A glutamate, set on a helix beside a patch of leucine and isoleucine, is the landmark of this binding site. The target is a serine/threonine protein kinase, possibly just one domain of it, and the binder is a helical minibinder of 66 residues. All structures here are computed, and every effect on binding is a model's judgement of the interface, with nothing measured.

Target sequence: MTKLTKNISRHEVECKCNGSFGVCHAKGIDIEAALIVQDACDHFAEKRGLERSIVLINSASRCAGYNDAPVSEGGAGGSKNSYHKTAMAIDHRIQGVSIKDLYDYYNKKYPNRLGLGYYPPNEEKGTRGFVHLDSRSRRARW

Starting binder sequence: QSFEEEAREYEDLVKQAYYQKYRQGRISREEAIERVSSFFRSLARFRGRRSSVRGLRREFERMLRQ

That glutamate is the target's Glu32, and the patch comprises its Ile31, Leu35 and Ile36. The binder faces them with its first and second helices. All mutations are in the binder, and each mutant is made from and compared with the current lead, the best design so far, which at first is the starting sequence.

What does F39I do in the binder's second helix? It is predicted to impair binding. Binder Phe39 rests against target Leu35 and Ile36, whereas the mutant cannot be placed on the target with confidence. Isoleucine is also hydrophobic, so the likely problem is shape: a short, branched side chain may not cover the patch as a flat ring does.

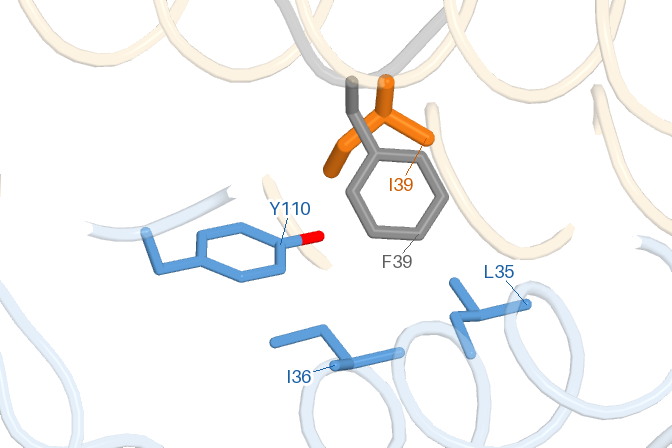
F39I overlaid on the lead's pose near target Leu35, Ile36 and Tyr110, with the old side chain gray, the new one orange and target residues blue. Dashes in these pictures mark polar contacts in a single prediction; the text goes by what most predictions agree on, which may be fewer bonds.

How does L13A, in the first helix, fare? The predicted effect is negative. Binder Leu13 only grazes target Leu4 and Leu35, yet with alanine there is no reliable model of the complex. Such light contacts hardly explain the loss, though leucine may help shelter the edge of the hydrophobic patch.

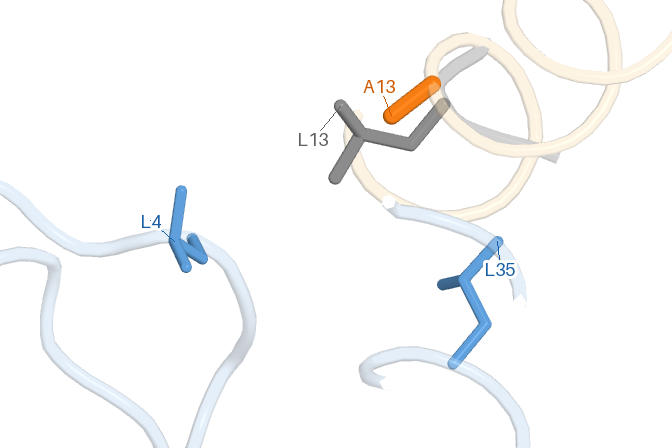
L13A overlaid on the lead's pose, with target Leu4 and Leu35.

What happens with R35L, in the second helix? The mutation is predicted to destabilize the complex. Binder Arg35 forms a salt bridge with target Glu32 and a hydrogen bond with target Ser137, while lying close to the like charge of target Arg113. Leucine would remove that repulsion but can make neither bond, and the mutant's position is uncertain.

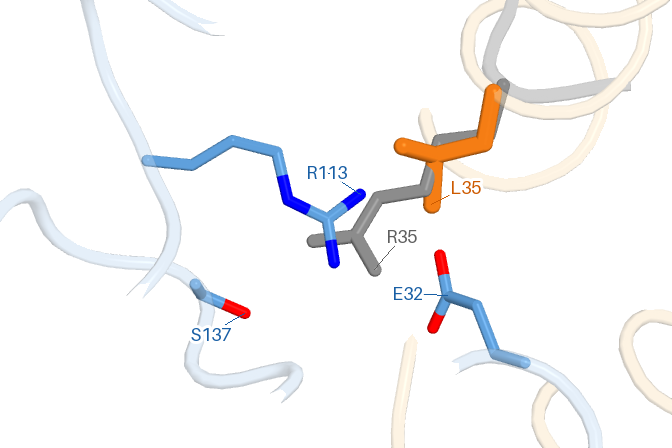
R35L overlaid on the lead's pose, with target Glu32, Arg113 and Ser137.

What about Y10H and L13Y together, both in the first helix? The pair is predicted to impair binding. Binder Tyr10 lies against target Leu35 and Gln38 and hydrogen-bonds to the backbone of that leucine, while binder Leu13 makes only glancing contact. Histidine has less reach than tyrosine, and a new ring at 13 might crowd its neighbours. With no dependable pose and two changes at once, neither can be singled out.

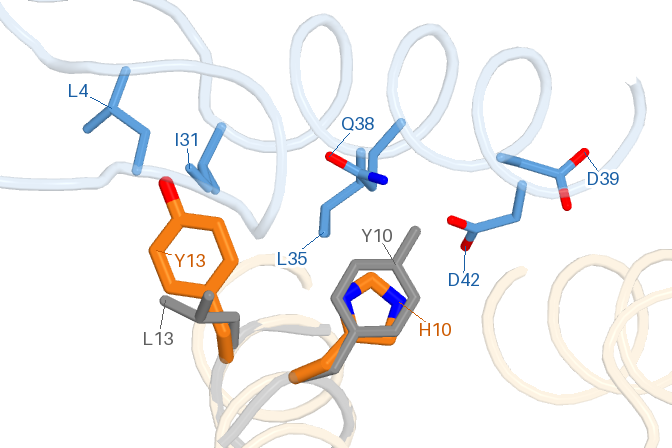
Y10H and L13Y overlaid on the lead's pose, with target Leu4, Ile31, Leu35, Gln38, Asp39 and Asp42.

What is the effect of K21R, further along the first helix? It is predicted to be negative. Binder Lys21 forms salt bridges with both Asp30 and Glu32 of the target, and the arginine mutant has no convincing placement. Since the charge is unchanged, the compact tip of lysine may simply fit this acidic pair better than the broad guanidinium group.

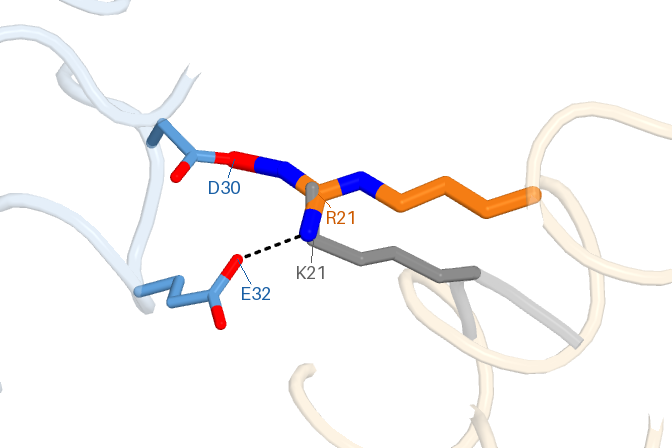
K21R with target Asp30 and Glu32.

How does R35A compare with the current lead? It is predicted to impair binding. A methyl group can replace neither the arginine's salt bridge to target Glu32 nor its hydrogen bond to target Ser137, and the bound arrangement is left in doubt. Clearing space beside target Arg113 apparently does not make up for them.

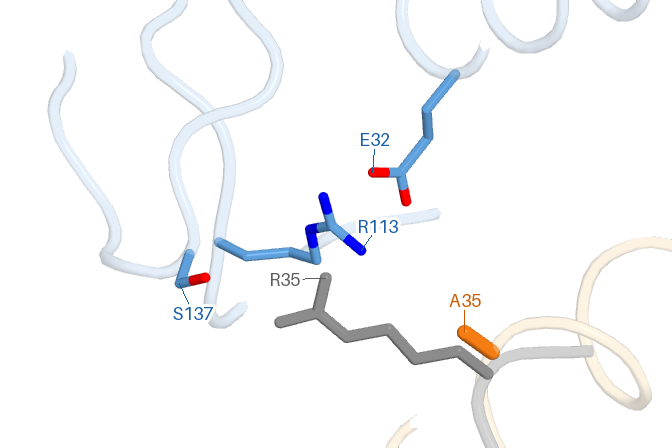
R35A overlaid on the lead's pose, with target Glu32, Arg113 and Ser137.

And R35Q, which puts a neutral polar side chain there? This mutant is predicted to destabilize the complex. Glutamine could in principle hydrogen-bond to target Glu32 or Ser137, but it is shorter than arginine and uncharged, and the model finds no trustworthy pose. Polarity alone seems insufficient.

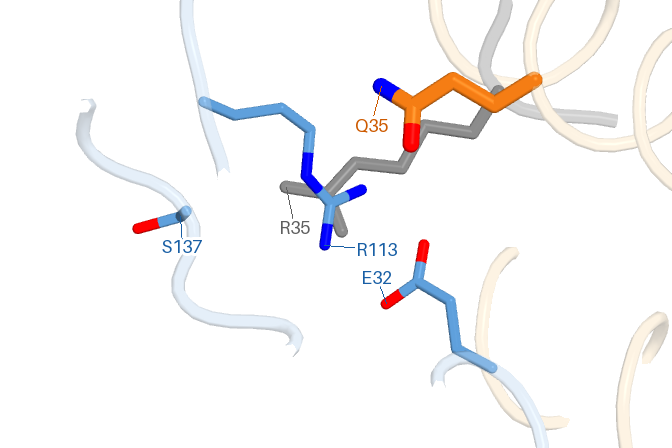
R35Q with target Glu32, Arg113 and Ser137.

What if the charge is reversed, with R35D? The predicted effect is negative. Aspartate might attract target Arg113, but it would also face the negative charge of target Glu32, and no confident complex emerges. Taken with leucine, alanine and glutamine, it suggests that this position needs a long, positive side chain to reach the glutamate.

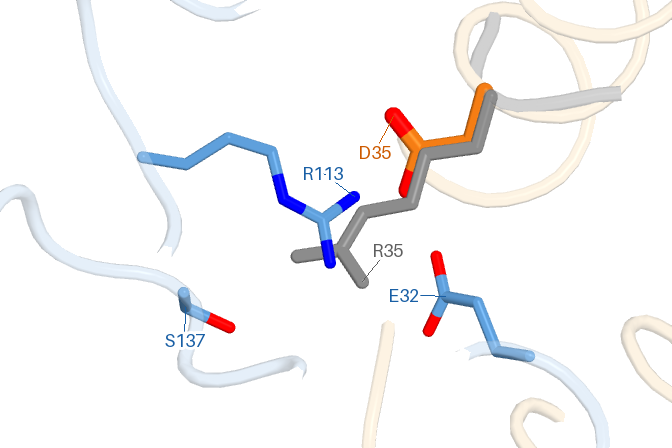
R35D overlaid on the lead's pose, with target Glu32, Arg113 and Ser137.

Where does A17K, in the first helix, leave the design? It is predicted to impair binding. Binder Ala17 just brushes target Ile31 and Leu35, and the lysine mutant cannot be positioned reliably. Although acidic target residues lie nearby, a long charged side chain may be hard to accommodate so near the hydrophobic patch.

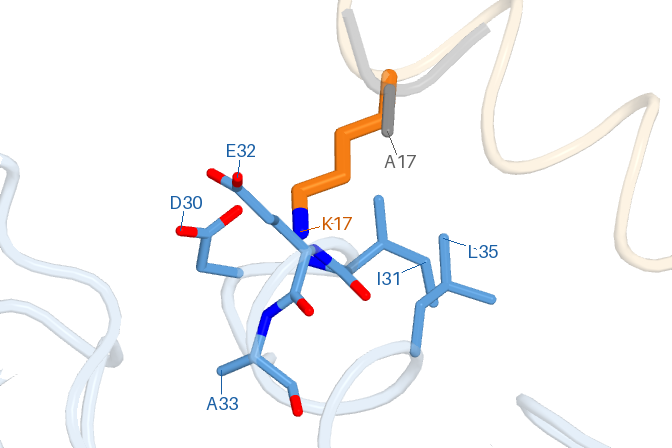
A17K overlaid on the lead's pose, with target Asp30, Ile31, Glu32, Ala33 and Leu35.

What comes of pairing A17N in the first helix with F46H in the second? The pair is predicted to improve binding greatly, and this mutant becomes the current lead. Binder Asn17 packs against target Ile31 and Glu32, a fuller contact than alanine makes. Where binder Phe46 has no steady partner, His46 hydrogen-bonds to target Asp39 and lies against target Asp42 and His43. A polar ring plausibly suits this acidic stretch better than a purely hydrophobic one.

Elsewhere, binder Glu6 gains a salt bridge with target Lys6, and binder Leu13 settles against target Ile31 and Leu35. The links from binder Lys21 to target Glu32 and from binder Arg35 to target Ser137 drop out. The gain cannot be assigned to either mutation alone.

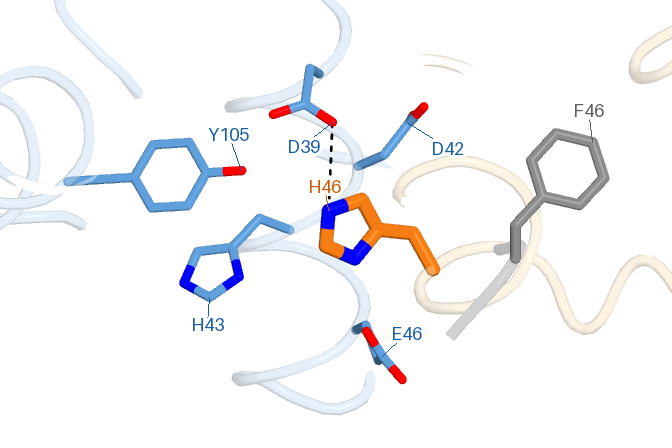
F46H, with the old binder overlaid on the new pose, near target Asp39, Asp42, His43, Glu46 and Tyr105.

What does V14T do in the first helix of this new lead? It is predicted to destabilize the complex severely. Binder Val14 sits against target Leu35, and the threonine mutant yields no credible pose. The two side chains are nearly the same shape, so the likely cost is that of pressing a hydroxyl group against a hydrophobic surface.

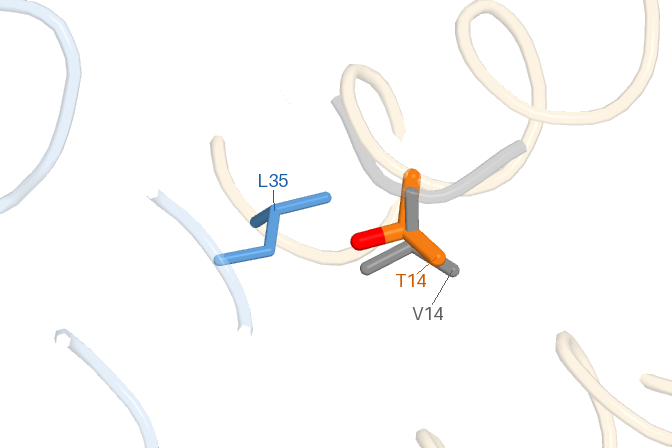
V14T overlaid on the lead's pose, with target Leu35.

How about a larger residue there, V14Y? The predicted effect is strongly negative. Valine's contact with target Leu35 gives way to an uncertain placement of the binder, and tyrosine is probably too bulky for the space. Together with threonine, this points to a position that needs something both small and nonpolar.

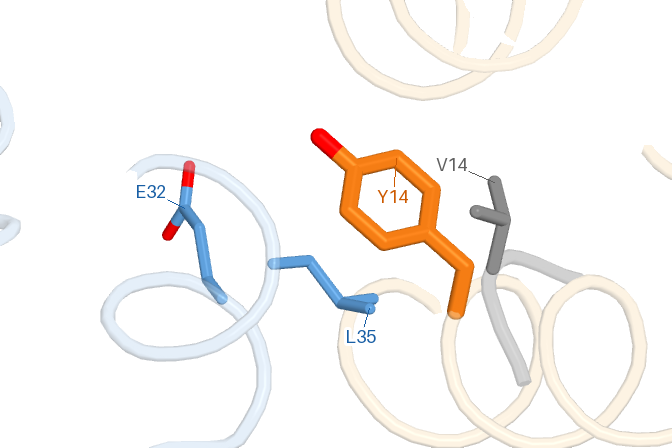
V14Y with target Glu32 and Leu35.

What follows from Y18N, one turn further along? It is predicted to impair binding severely. Binder Tyr18 both packs against target Glu32 and hydrogen-bonds to it, while the asparagine mutant has no well-supported pose. Asparagine offers little hydrophobic surface and is less suited to a helix, and either could matter.

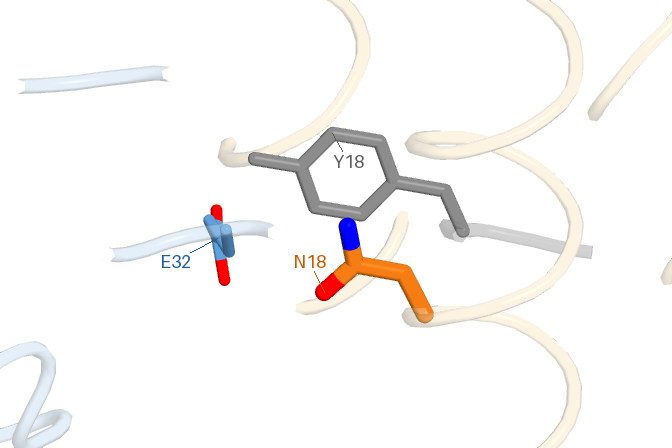
Y18N with target Glu32.

And Y18L at the same position? It is predicted to stabilize the complex greatly, and the mutation joins the current lead. Binder Leu18 scarcely meets target Glu32, so tyrosine's hydrogen bond appears dispensable. Meanwhile, binder Tyr10 gains packing on target Thr5 and a hydrogen bond to the backbone of target Lys6, and binder Asn17 gains one to target Asp30. Lost are the salt bridge from binder Glu6, and the packing of binder Leu13 on target Leu35 and of binder Asn17 on target Glu32.

Leucine's own contacts do not explain the gain. One reading that also fits asparagine is that this position benefits from a hydrophobic, helix-friendly residue, with leucine letting the helix settle better than tyrosine does.

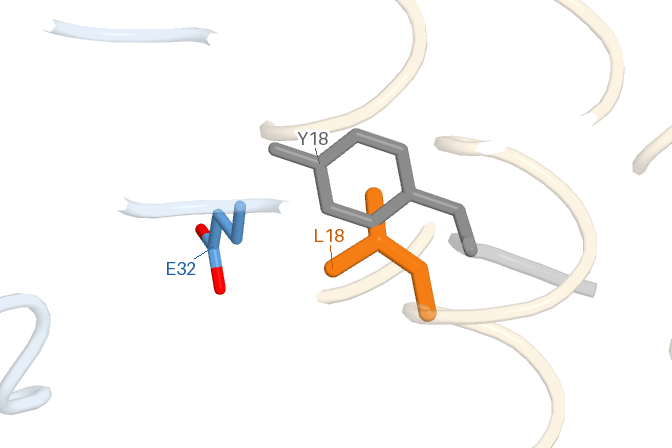
Y18L with target Glu32.

What is the combined effect of Y10Q and F39H, one in each helix? Predicted binding is essentially unchanged, and neither is kept. Binder Gln10 still touches target Leu35 but gives up tyrosine's contacts with target Thr5, Lys6 and Gln38. Binder His39 keeps phenylalanine's packing on target Glu32, Leu35 and Ile36 and adds a hydrogen bond to the glutamate, consistent with a flat ring suiting this spot.

Binder Val14, Leu18 and Ser42 pick up packing contacts, while binder His46 loses its hold on target His43 and Glu46. Gains and losses may cancel, but the separate effects are unknown.

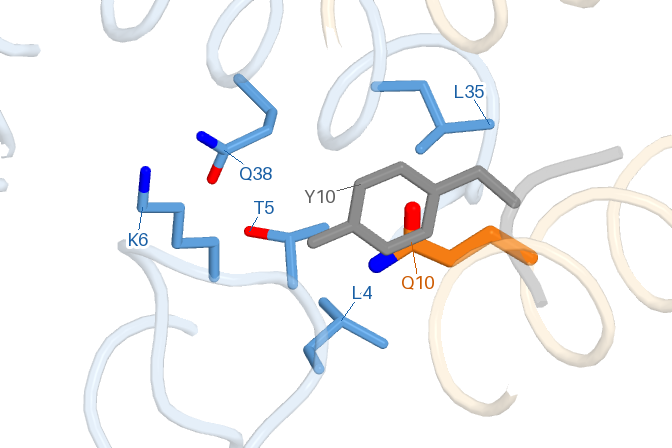
Y10Q with target Leu4, Thr5, Lys6, Leu35 and Gln38.

How does S38E, in the second helix, turn out? The predicted effect is about neutral, so the current lead stands. Binder Ser38 hardly reaches target Lys109, whereas glutamate packs against it and forms a salt bridge. Such a pairing can add little if it is exposed, since water already satisfies both charges.

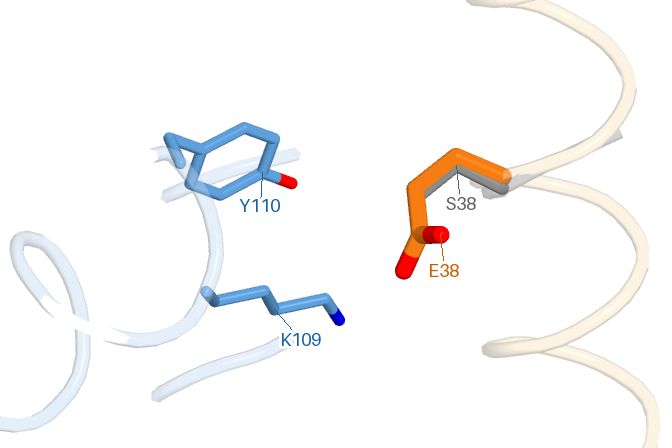
S38E with target Lys109 and Tyr110.

What does F3P do near the binder's amino terminus? It is predicted to improve binding and is carried into the current lead. Neither phenylalanine nor proline has a steady contact with the target, and the only interface change is the loss of the hydrogen bond from binder His46 to target Asp39. The contacts therefore offer no explanation. Proline is often comfortable in the first turn of a helix, so the benefit may lie within the binder.

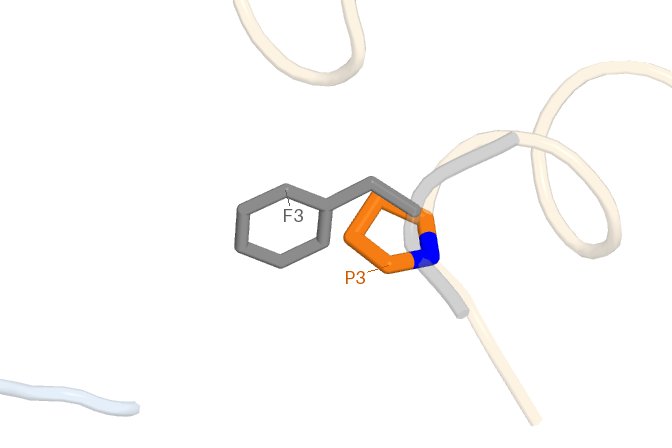
F3P, with no target residue close enough to be drawn.

What happens when L13R in the first helix is combined with R47I in the second? The pair is predicted to destabilize the complex severely and is not kept. Binder Arg13 trades leucine's packing on target Ile31 for a hydrogen bond to the backbone of target Leu4. In the lead, binder Arg47 forms a salt bridge with target Asp42 despite the nearby positive charge of target Lys6; isoleucine makes no steady contact.

Although binder Leu18 gains packing on target Glu32, binder Val14 comes off target Leu35, and binder Ser42 and His46 lose their hydrogen bonds to target Lys109 and Glu46. The interface seems to loosen along both helices, and either mutation could be responsible.

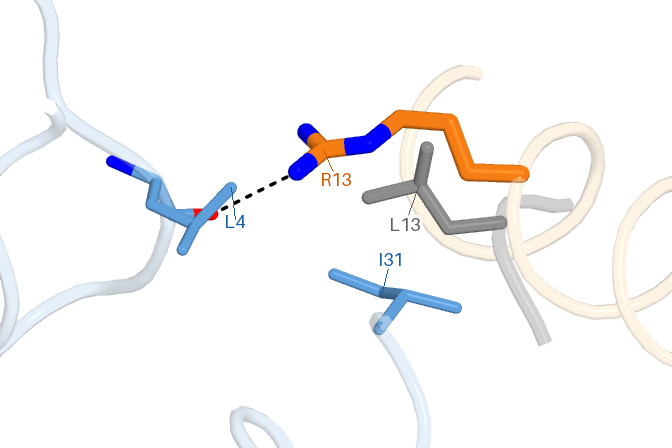
L13R with target Leu4 and Ile31.

Which design comes out best overall? It is the one carrying F3P, A17N, Y18L and F46H, which is predicted to bind far better than the start and has a confidently modelled interface.

Final binder sequence: QSPEEEAREYEDLVKQNLYQKYRQGRISREEAIERVSSFFRSLARHRGRRSSVRGLRREFERMLRQ

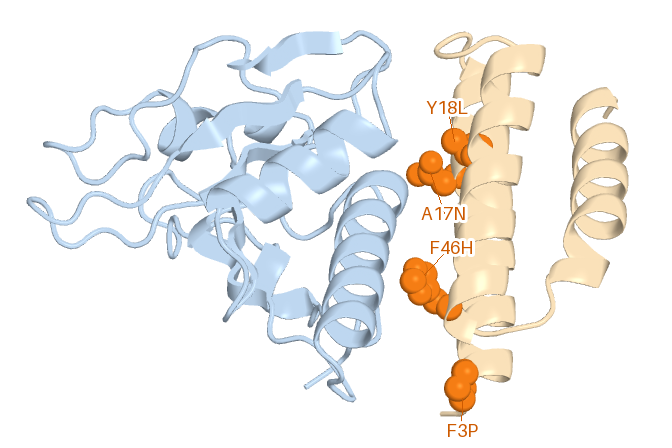
The whole final complex, with the target pale blue, the binder pale orange and the side chains that differ from the start as orange spheres.

What, then, does this target want from a binder? The predictions favor close hydrophobic cover for its Ile31, Leu35 and Ile36: leucine at binder position 13, a small nonpolar valine at 14 and a flat ring at 39. Binder Tyr10 extends this cover to target Thr5, though it can be replaced in at least one combination. Around the patch, they favor Lys21 and Arg35 on the binder, which in the final model both pair with target Glu32 and also reach target Asp30 and Ser137, respectively.

Binder Asn17 and His46, favored as a pair, supply hydrogen bonds to target Asp30 and Glu46. Binder Ser42 and Arg47, never changed on their own, meet target Lys109 and Asp42. Leucine at 18 and proline at 3 are preferred despite little or no direct contact.

The predictions argue against a polar or bulky residue at binder position 14, alanine at 13, lysine at 17, asparagine at 18, arginine at 21, isoleucine at 39 and loss of the positive charge at 35. An extra salt bridge to target Lys109 brings no predicted benefit by itself.